User: The target is succinate dehydrogenase from a Paracoccaceae bacterium: MRVWPLLTVALVVGCAPAQEAMDDVARAQAKGVVTPIVERNFPGTNATVVSDCVIDNASAGEILSIAQASVTGVDERTLKTVSDIIQRPDTINCVFRQGVFLFPEASNNG
The starting design is an 80-residue minibinder: DDEEKREILISMIRSHIELKFLKQIIKNMEENGKDPKEIKKKKKKYKKVKKIFKYFAKLTKKILSDDDEELIRIYKQFQA

Here is the predicted structure of the unmutated complex.
Amino acid sequence: MRVWPLLTVALVVGCAPAQEAMDDVARAQAKGVVTPIVERNFPGTNATVVSDCVIDNASAGEILSIAQASVTGVDERTLKTVSDIIQRPDTINCVFRQGVFLFPEASNNG
Amino acid sequence: DDEEKREILISMIRSHIELKFLKQIIKNMEENGKDPKEIKKKKKKYKKVKKIFKYFAKLTKKILSDDDEELIRIYKQFQA
Repeated sequence: MRVWPLLTVALVVGCAPAQEAMDDVARAQAKGVVTPIVERNFPGTNATVVSDCVIDNASAGEILSIAQASVTGVDERTLKTVSDIIQRPDTINCVFRQGVFLFPEASNNG
Repeated sequence: DDEEKREILISMIRSHIELKFLKQIIKNMEENGKDPKEIKKKKKKYKKVKKIFKYFAKLTKKILSDDDEELIRIYKQFQA
């Protein structure tokens, strides 16, 4: 009964799964903070897609800062950080490539 | 030049985003009783960015024409 050597071989493929899982947790927490902010500022948009674009174009420090707001609460610094990321050309292009409109009824509101 | 026209459109979009967030930031600062001097600075920045937005919005409207099909398509994706 030598089944555990095969499990050892399978683990070699996942060299750093713990760090990747911690990154995924921080990104998920940050996304939970960003999504309501996007919904409030861009009513009618696809907030899930916009939030994904924000997280994908955020630095590690920005993700951690945003994720902390899930515990400490959203403040003006959190809003500034999210605003800075959304304003990046790479973030705007990410949203555009997904076919999402940030301002879905902006033509009526001017 | 299509690259220049795209940059003008992006500048309009960025300034519009900043206006929305500055309004929310100012509202949150007022509700939380933040320093009136800091609130005044944010309101002054809001007025500056509103002028920038109006400038790029007028410029975007001016550069959109029937001859600029790619930019009209891009503009409609951001406005519709």
Where does it sit?

Expert: All structures and binding effects here are computed predictions, with nothing measured. The binder's first helix lies across a largely helical target surface, where hydrophobic I37, F42, L79, V82, I86 and I92 are flanked by polar R40, N41, E76 and Q87. Its third helix reaches target F96 and F101. Each mutant is compared with the reference, the best design so far.

User: What about K20→R + Q77→M? Binder K20 rests on target F42 and F103, and binder Q77 on target F101.

Expert: The predicted effect is neutral, so the reference stays. R20 keeps both aromatic contacts, hydrogen-bonds to the target's N41 backbone and forms a salt bridge with its E105. M77 only grazes target F101, so gains and losses may cancel.

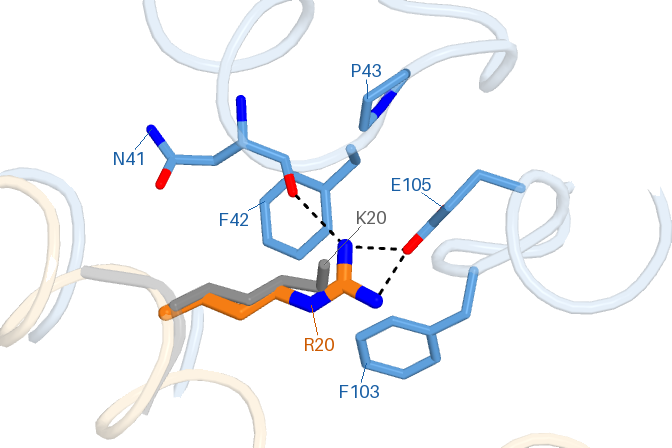
K20→R near target N41, F42, F103 and E105, with the old side chain gray, the new one orange and target residues blue. Each close-up shows one of several predicted models, with close polar atoms joined by dashes; a bond that most other predictions lack is treated as absent in the text.

User: And R14→F + K76→V? R14 lies against target Q87 and I92 and hydrogen-bonds to the Q87 backbone; binder K76 has no steady contact.

Expert: The predicted effect is strongly negative, and the binder cannot be placed reliably. Phenylalanine's side chain cannot donate that hydrogen bond, which may contribute, though V76 could also matter.

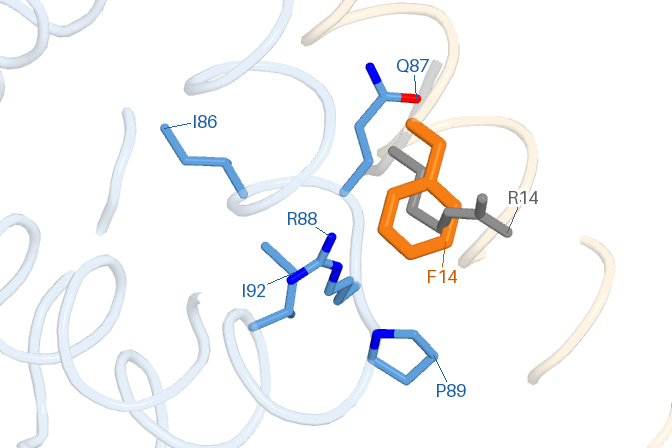
R14→F beside target Q87, P89 and I92.

User: How does F21→S + I25→D fare? F21 nestles among target I37, N41, F42, L79, V82, S83 and I86, while I25 touches target L79 and K80.

Expert: It has a large negative predicted effect, with no dependable pose. Small polar side chains probably leave this hydrophobic patch uncovered.

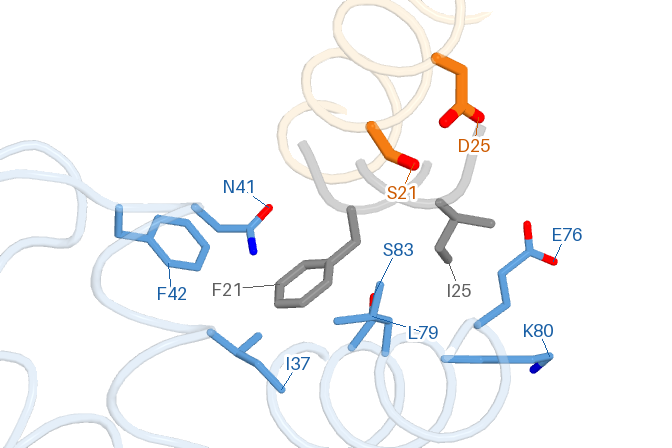
F21→S + I25→D with target I37, F42, L79 and K80.

User: What of I25→L + F78→R? I25 meets target L79 and K80, and F78 meets target F96.

Expert: Here the predicted effect is negative. The binder shifts, L25 touches target E76 and L79, and R78 finds no steady partner. Binder I74 also leaves target F96, so a charge may be unwelcome beside that aromatic ring.

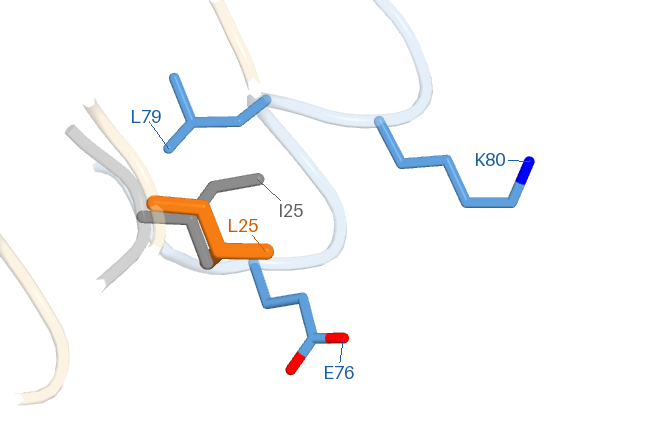
I25→L near target E76, L79 and K80.

User: Suppose F21→Y + A80→G? F21 fills the hollow around target I37, V82 and I86; binder A80 makes no regular contact.

Expert: A strongly negative effect is predicted, and the placement becomes uncertain. The hollow may lack room or a partner for tyrosine's hydroxyl, although G80 is not tested separately.

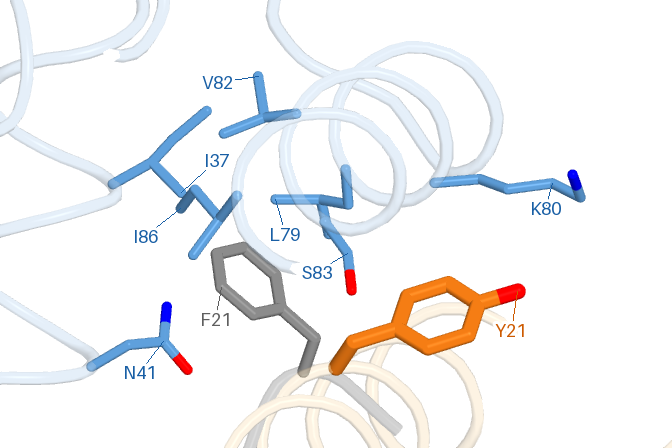
F21→Y among target I37, N41, V82 and I86.

User: And E18→D + F21→M? E18 touches target Q87, next to F21's hollow.

Expert: The predicted effect is strongly negative. The binder adopts a different pose, with D18 against target F103 and M21 without steady contact. Flexible methionine may not anchor the helix as a flat ring does.

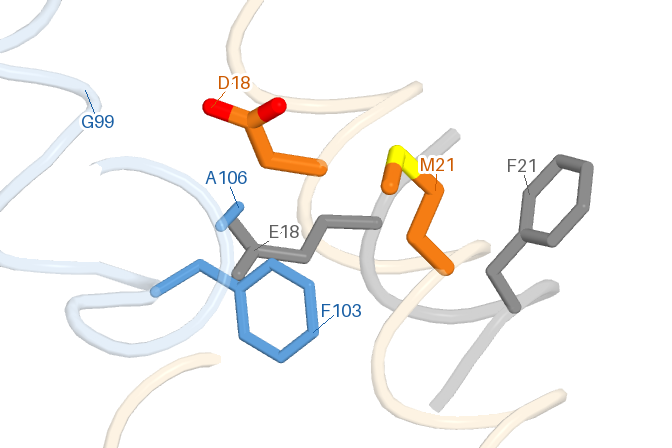
F21→M + E18→D with target G99, F103 and A106, the old binder overlaid on the new pose.

User: What happens with N28→L + Q77→S? N28 brushes target E76 and L79, and Q77 lies on target F101.

Expert: The prediction is a negative effect. L28 meets target D75, while S77 loses contact. Serine may be too short, but M77 nearly gives up the same contact in a neutral mutant, so the explanation is incomplete.

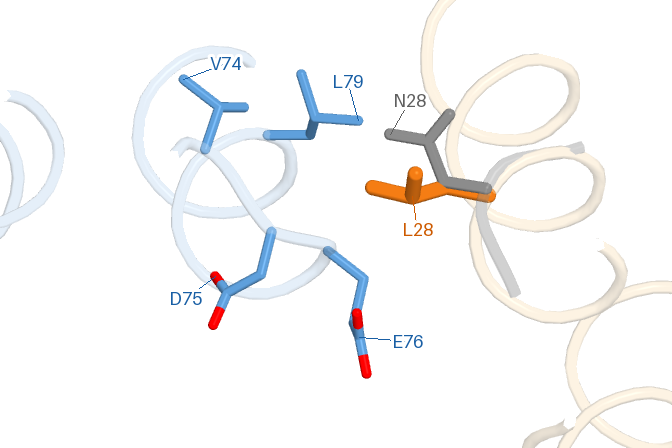
N28→L beside target D75, E76 and L79.

User: How about E18→L + K20→S? E18 leans on target Q87, and K20 on target F42 and F103.

Expert: The predicted effect is large and negative. L18 still touches target Q87. S20 hydrogen-bonds to target N41 but leaves both phenylalanines, suggesting that lysine's long carbon chain supplies useful packing.

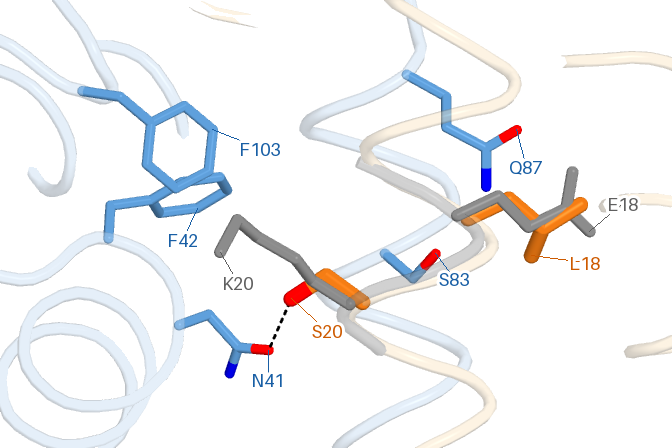
K20→S + E18→L near target N41, F42, Q87 and F103.

User: Consider E18→M + Q77→F, whose original residues touch target Q87 and F101, respectively.

Expert: That pair has a negative predicted effect. Both contacts persist, and F77 adds target T45. However, binder H16, I17 and K20 lose target F103, L102 and F42, respectively, so the bulkier ring may disturb nearby packing.

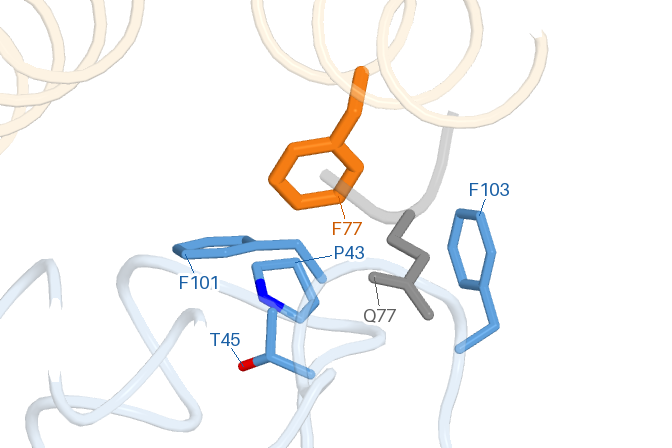
Q77→F near target T45, F101 and F103, the old binder overlaid on the new pose.

User: What about F21→L + N28→L? F21 occupies the hollow, and N28 skims target E76 and L79.

Expert: Its predicted effect is strongly negative. L21 retains only target S83, L28 touches target D75 and L79, and binder I13 and I17 leave target I92. Hydrophobicity alone seems insufficient at position 21.

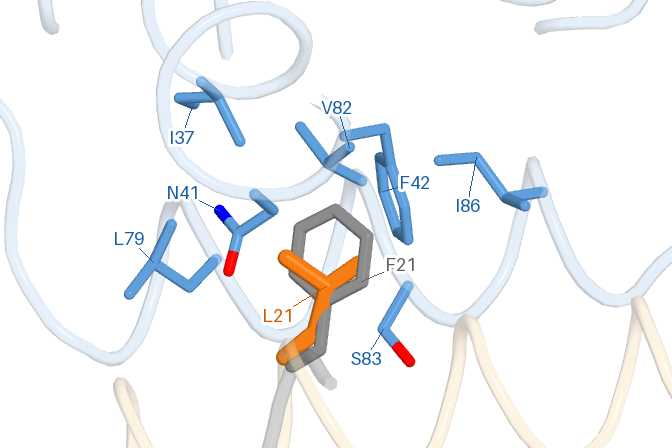
F21→L among target I37, F42, S83 and I86.

User: And R14→D + A80→V? R14 contacts target I92 and Q87, including its backbone; binder A80 has no steady partner.

Expert: The effect is predicted to be negative. V80 makes no steady contact either, and D14 keeps only its packing on target Q87. A short acidic side chain probably suits this spot less than a long basic one.

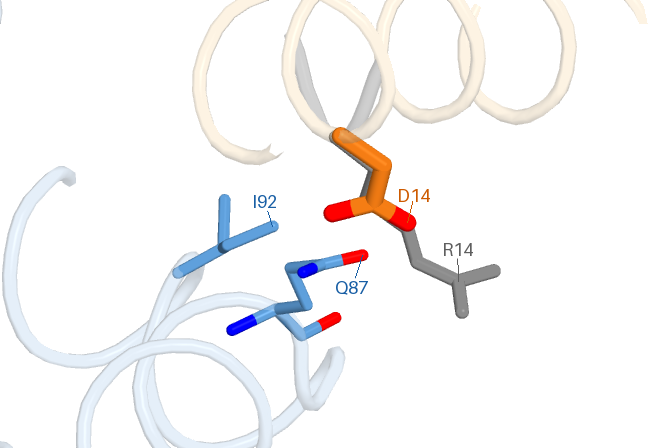
R14→D beside target Q87 and I92.

User: What does K20→L + Q24→W do? K20 covers target F42 and F103; Q24 touches target R40 and L79 and hydrogen-bonds to its N41.

Expert: The predicted effect comes out negative. L20 keeps both phenylalanines. W24 lies against target R40 and N41 but loses the hydrogen bond and the L79 contact, a plausible cost.

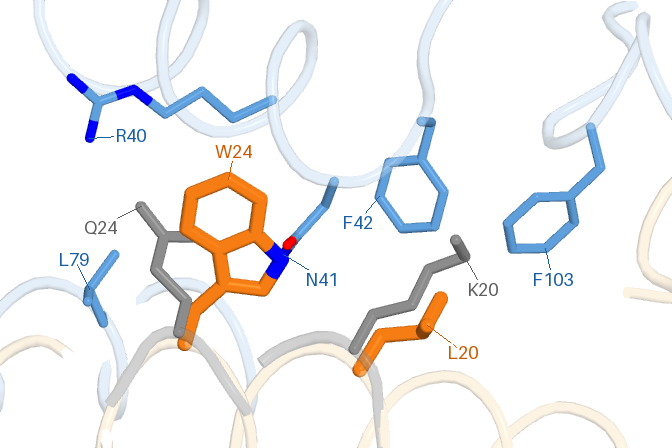
Q24→W + K20→L with target R40, N41, F42 and F103.

User: How does R6→T + I74→F compare? R6 grazes target N93, and I74 sits on target F96.

Expert: The predicted effect is neutral, and neither change is kept. T6 has no steady contact, while F74 stays on target F96, which apparently accepts either hydrophobic shape.

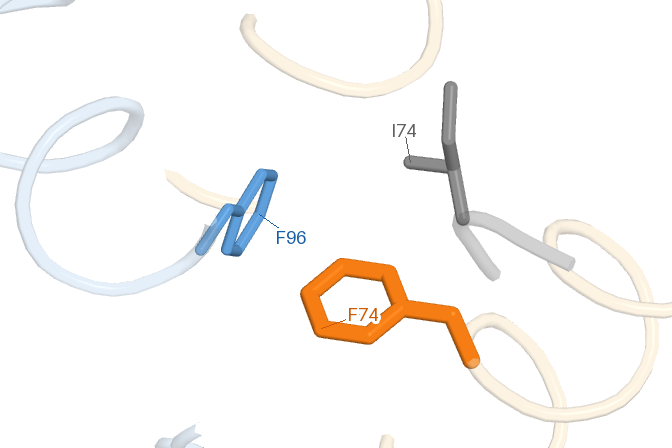
I74→F beside target F96, the old binder overlaid on the new pose.

User: And Q24→H + K27→E? Q24 meets target R40, N41 and L79, and K27 lies near the like charge of R40.

Expert: The predicted effect is positive, and this mutant becomes the reference. H24 hydrogen-bonds to target R40 and N41 while still touching its L79. E27 forms a salt bridge with target R40. Replacing repulsion with attraction likely helps, as may the extra hydrogen bond, but their shares are unknown.

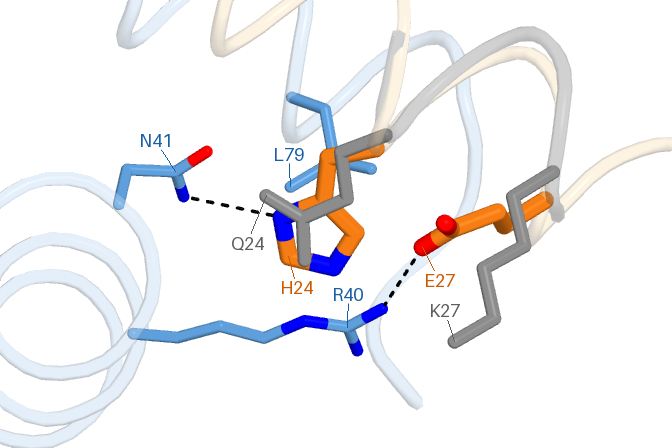
Q24→H + K27→E near target R40, N41 and L79.

User: What of S65→D + Y75→L? Neither binder residue touches the target steadily.

Expert: A neutral effect is predicted, so the reference stands. D65 stays out of contact, and L75 reaches target F96 and F103. The binder shifts and its K20 leaves target F103, perhaps offsetting that gain.

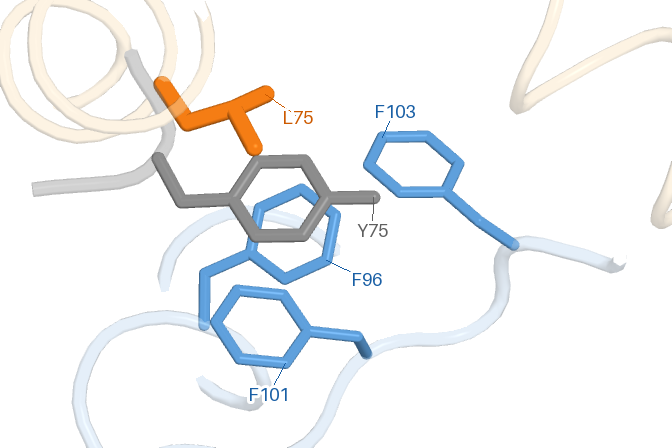
Y75→L near target F96, F101 and F103.

User: How about I10→M + H16→Y? I10 just brushes target I92, and H16 rests on target F103.

Expert: This has a positive predicted effect, and both changes join H24 and E27 in the reference. M10 packs against target P89 and I92, Y16 stays on target F103, and binder Q77 gains a hydrogen bond to the target's L102 backbone. Methionine's reach and tyrosine's larger ring may both improve hydrophobic coverage.

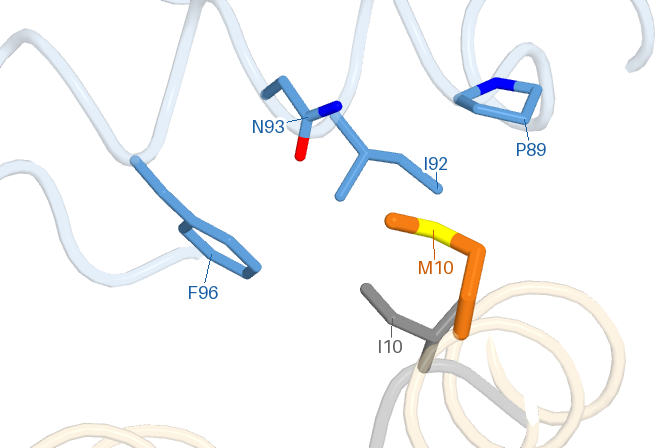
I10→M beside target P89, I92 and F96.

User: And I17→Y + F21→T? I17 contacts target F42, I86, Q87 and I92, adjoining F21's hollow.

Expert: The predicted effect is strongly negative. The pose shifts, and Y17 keeps only target F42 and I86. T21 touches target L79 and hydrogen-bonds to its S83, probably poor compensation for vacating the hollow.

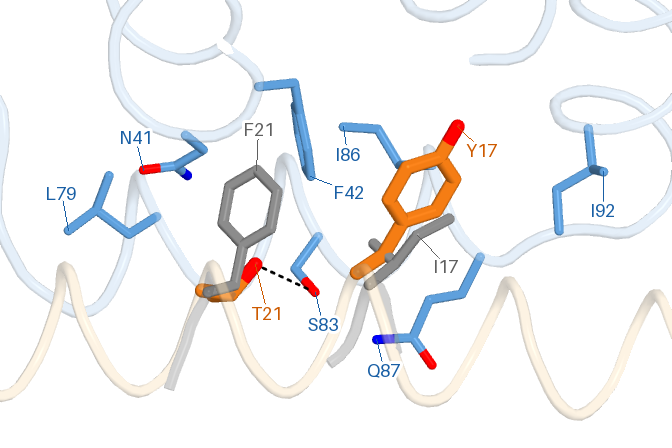
F21→T + I17→Y with target F42, L79, S83 and I86.

User: What happens with H24→Y + F78→V? H24 hydrogen-bonds to target R40 and N41, and F78 now touches target F103.

Expert: The predictions show a negative effect. V78 keeps target F103. Y24 adds packing on target I37 but loses both hydrogen bonds, and binder Q77 loses its bond to target L102. As with W24, bulk seems a poor substitute for polar pairing.

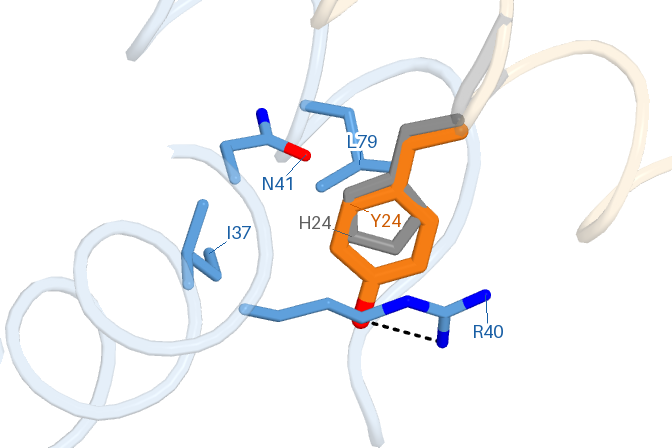
H24→Y among target I37, R40, N41 and L79.

User: And R14→K + N28→L? R14 now touches just target Q87; N28 contacts target D75 and L79 and hydrogen-bonds to its E76 backbone.

Expert: The predicted effect is neutral, leaving the reference unchanged. Both new residues preserve the packing, though L28 lacks the hydrogen bond. This apparent tolerance suggests that the partner changes cause the earlier losses with N28→L.

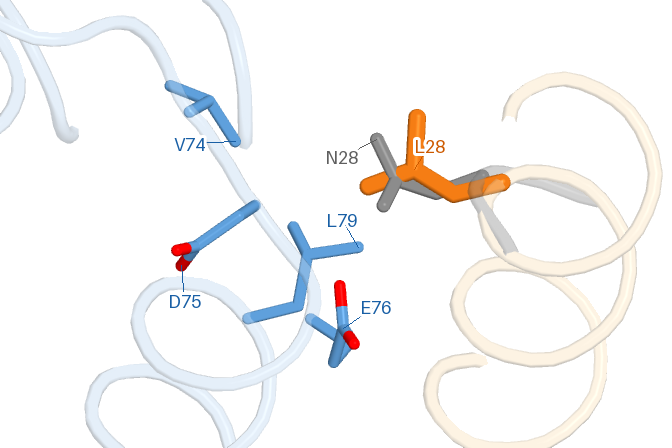
N28→L near target D75, E76 and L79.

User: Which design is best overall?

Expert: The one carrying I10→M + H16→Y + Q24→H + K27→E, which has a confidently modelled interface and better predicted binding than the start: DDEEKREILMSMIRSYIELKFLKHIIENMEENGKDPKEIKKKKKKYKKVKKIFKYFAKLTKKILSDDDEELIRIYKQFQA

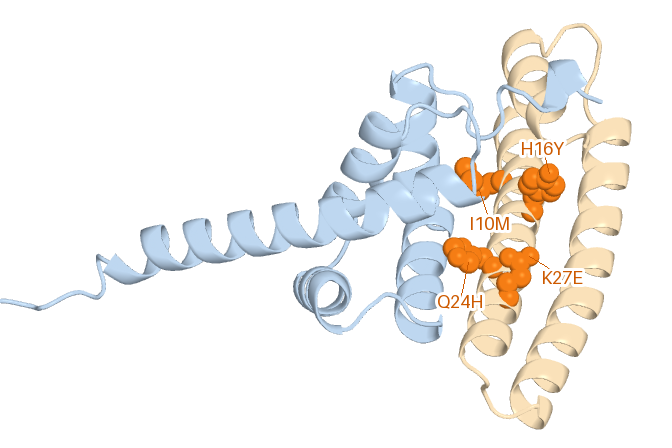
The final complex, with the target pale blue, the binder pale orange and side chains that differ from the start as orange spheres.

User: What does this target want from a binder?

Expert: Above all, the predictions favor phenylalanine at binder position 21, filling the hollow formed by target I37, F42, V82 and I86, with I17 and I25 packing alongside. Every mutant replacing F21 has a strongly negative predicted effect, though each carries a second change.

Around that core, they favor a compact hydrogen-bonding residue at 24 and an acid at 27, facing target R40 and N41. They also favor methionine at 10 against target P89 and I92, tyrosine at 16 against target F103, long basic side chains at 14 and 20, and hydrophobic ones at 74 and 78. Binder E18 and Q77 are safest retained, while position 28 appears more tolerant.

With the caveat that all changes come in pairs, the predictions argue against shortening 14 or 20, putting bulky rings at 24, placing a charge at 78, or setting a positive charge opposite target R40.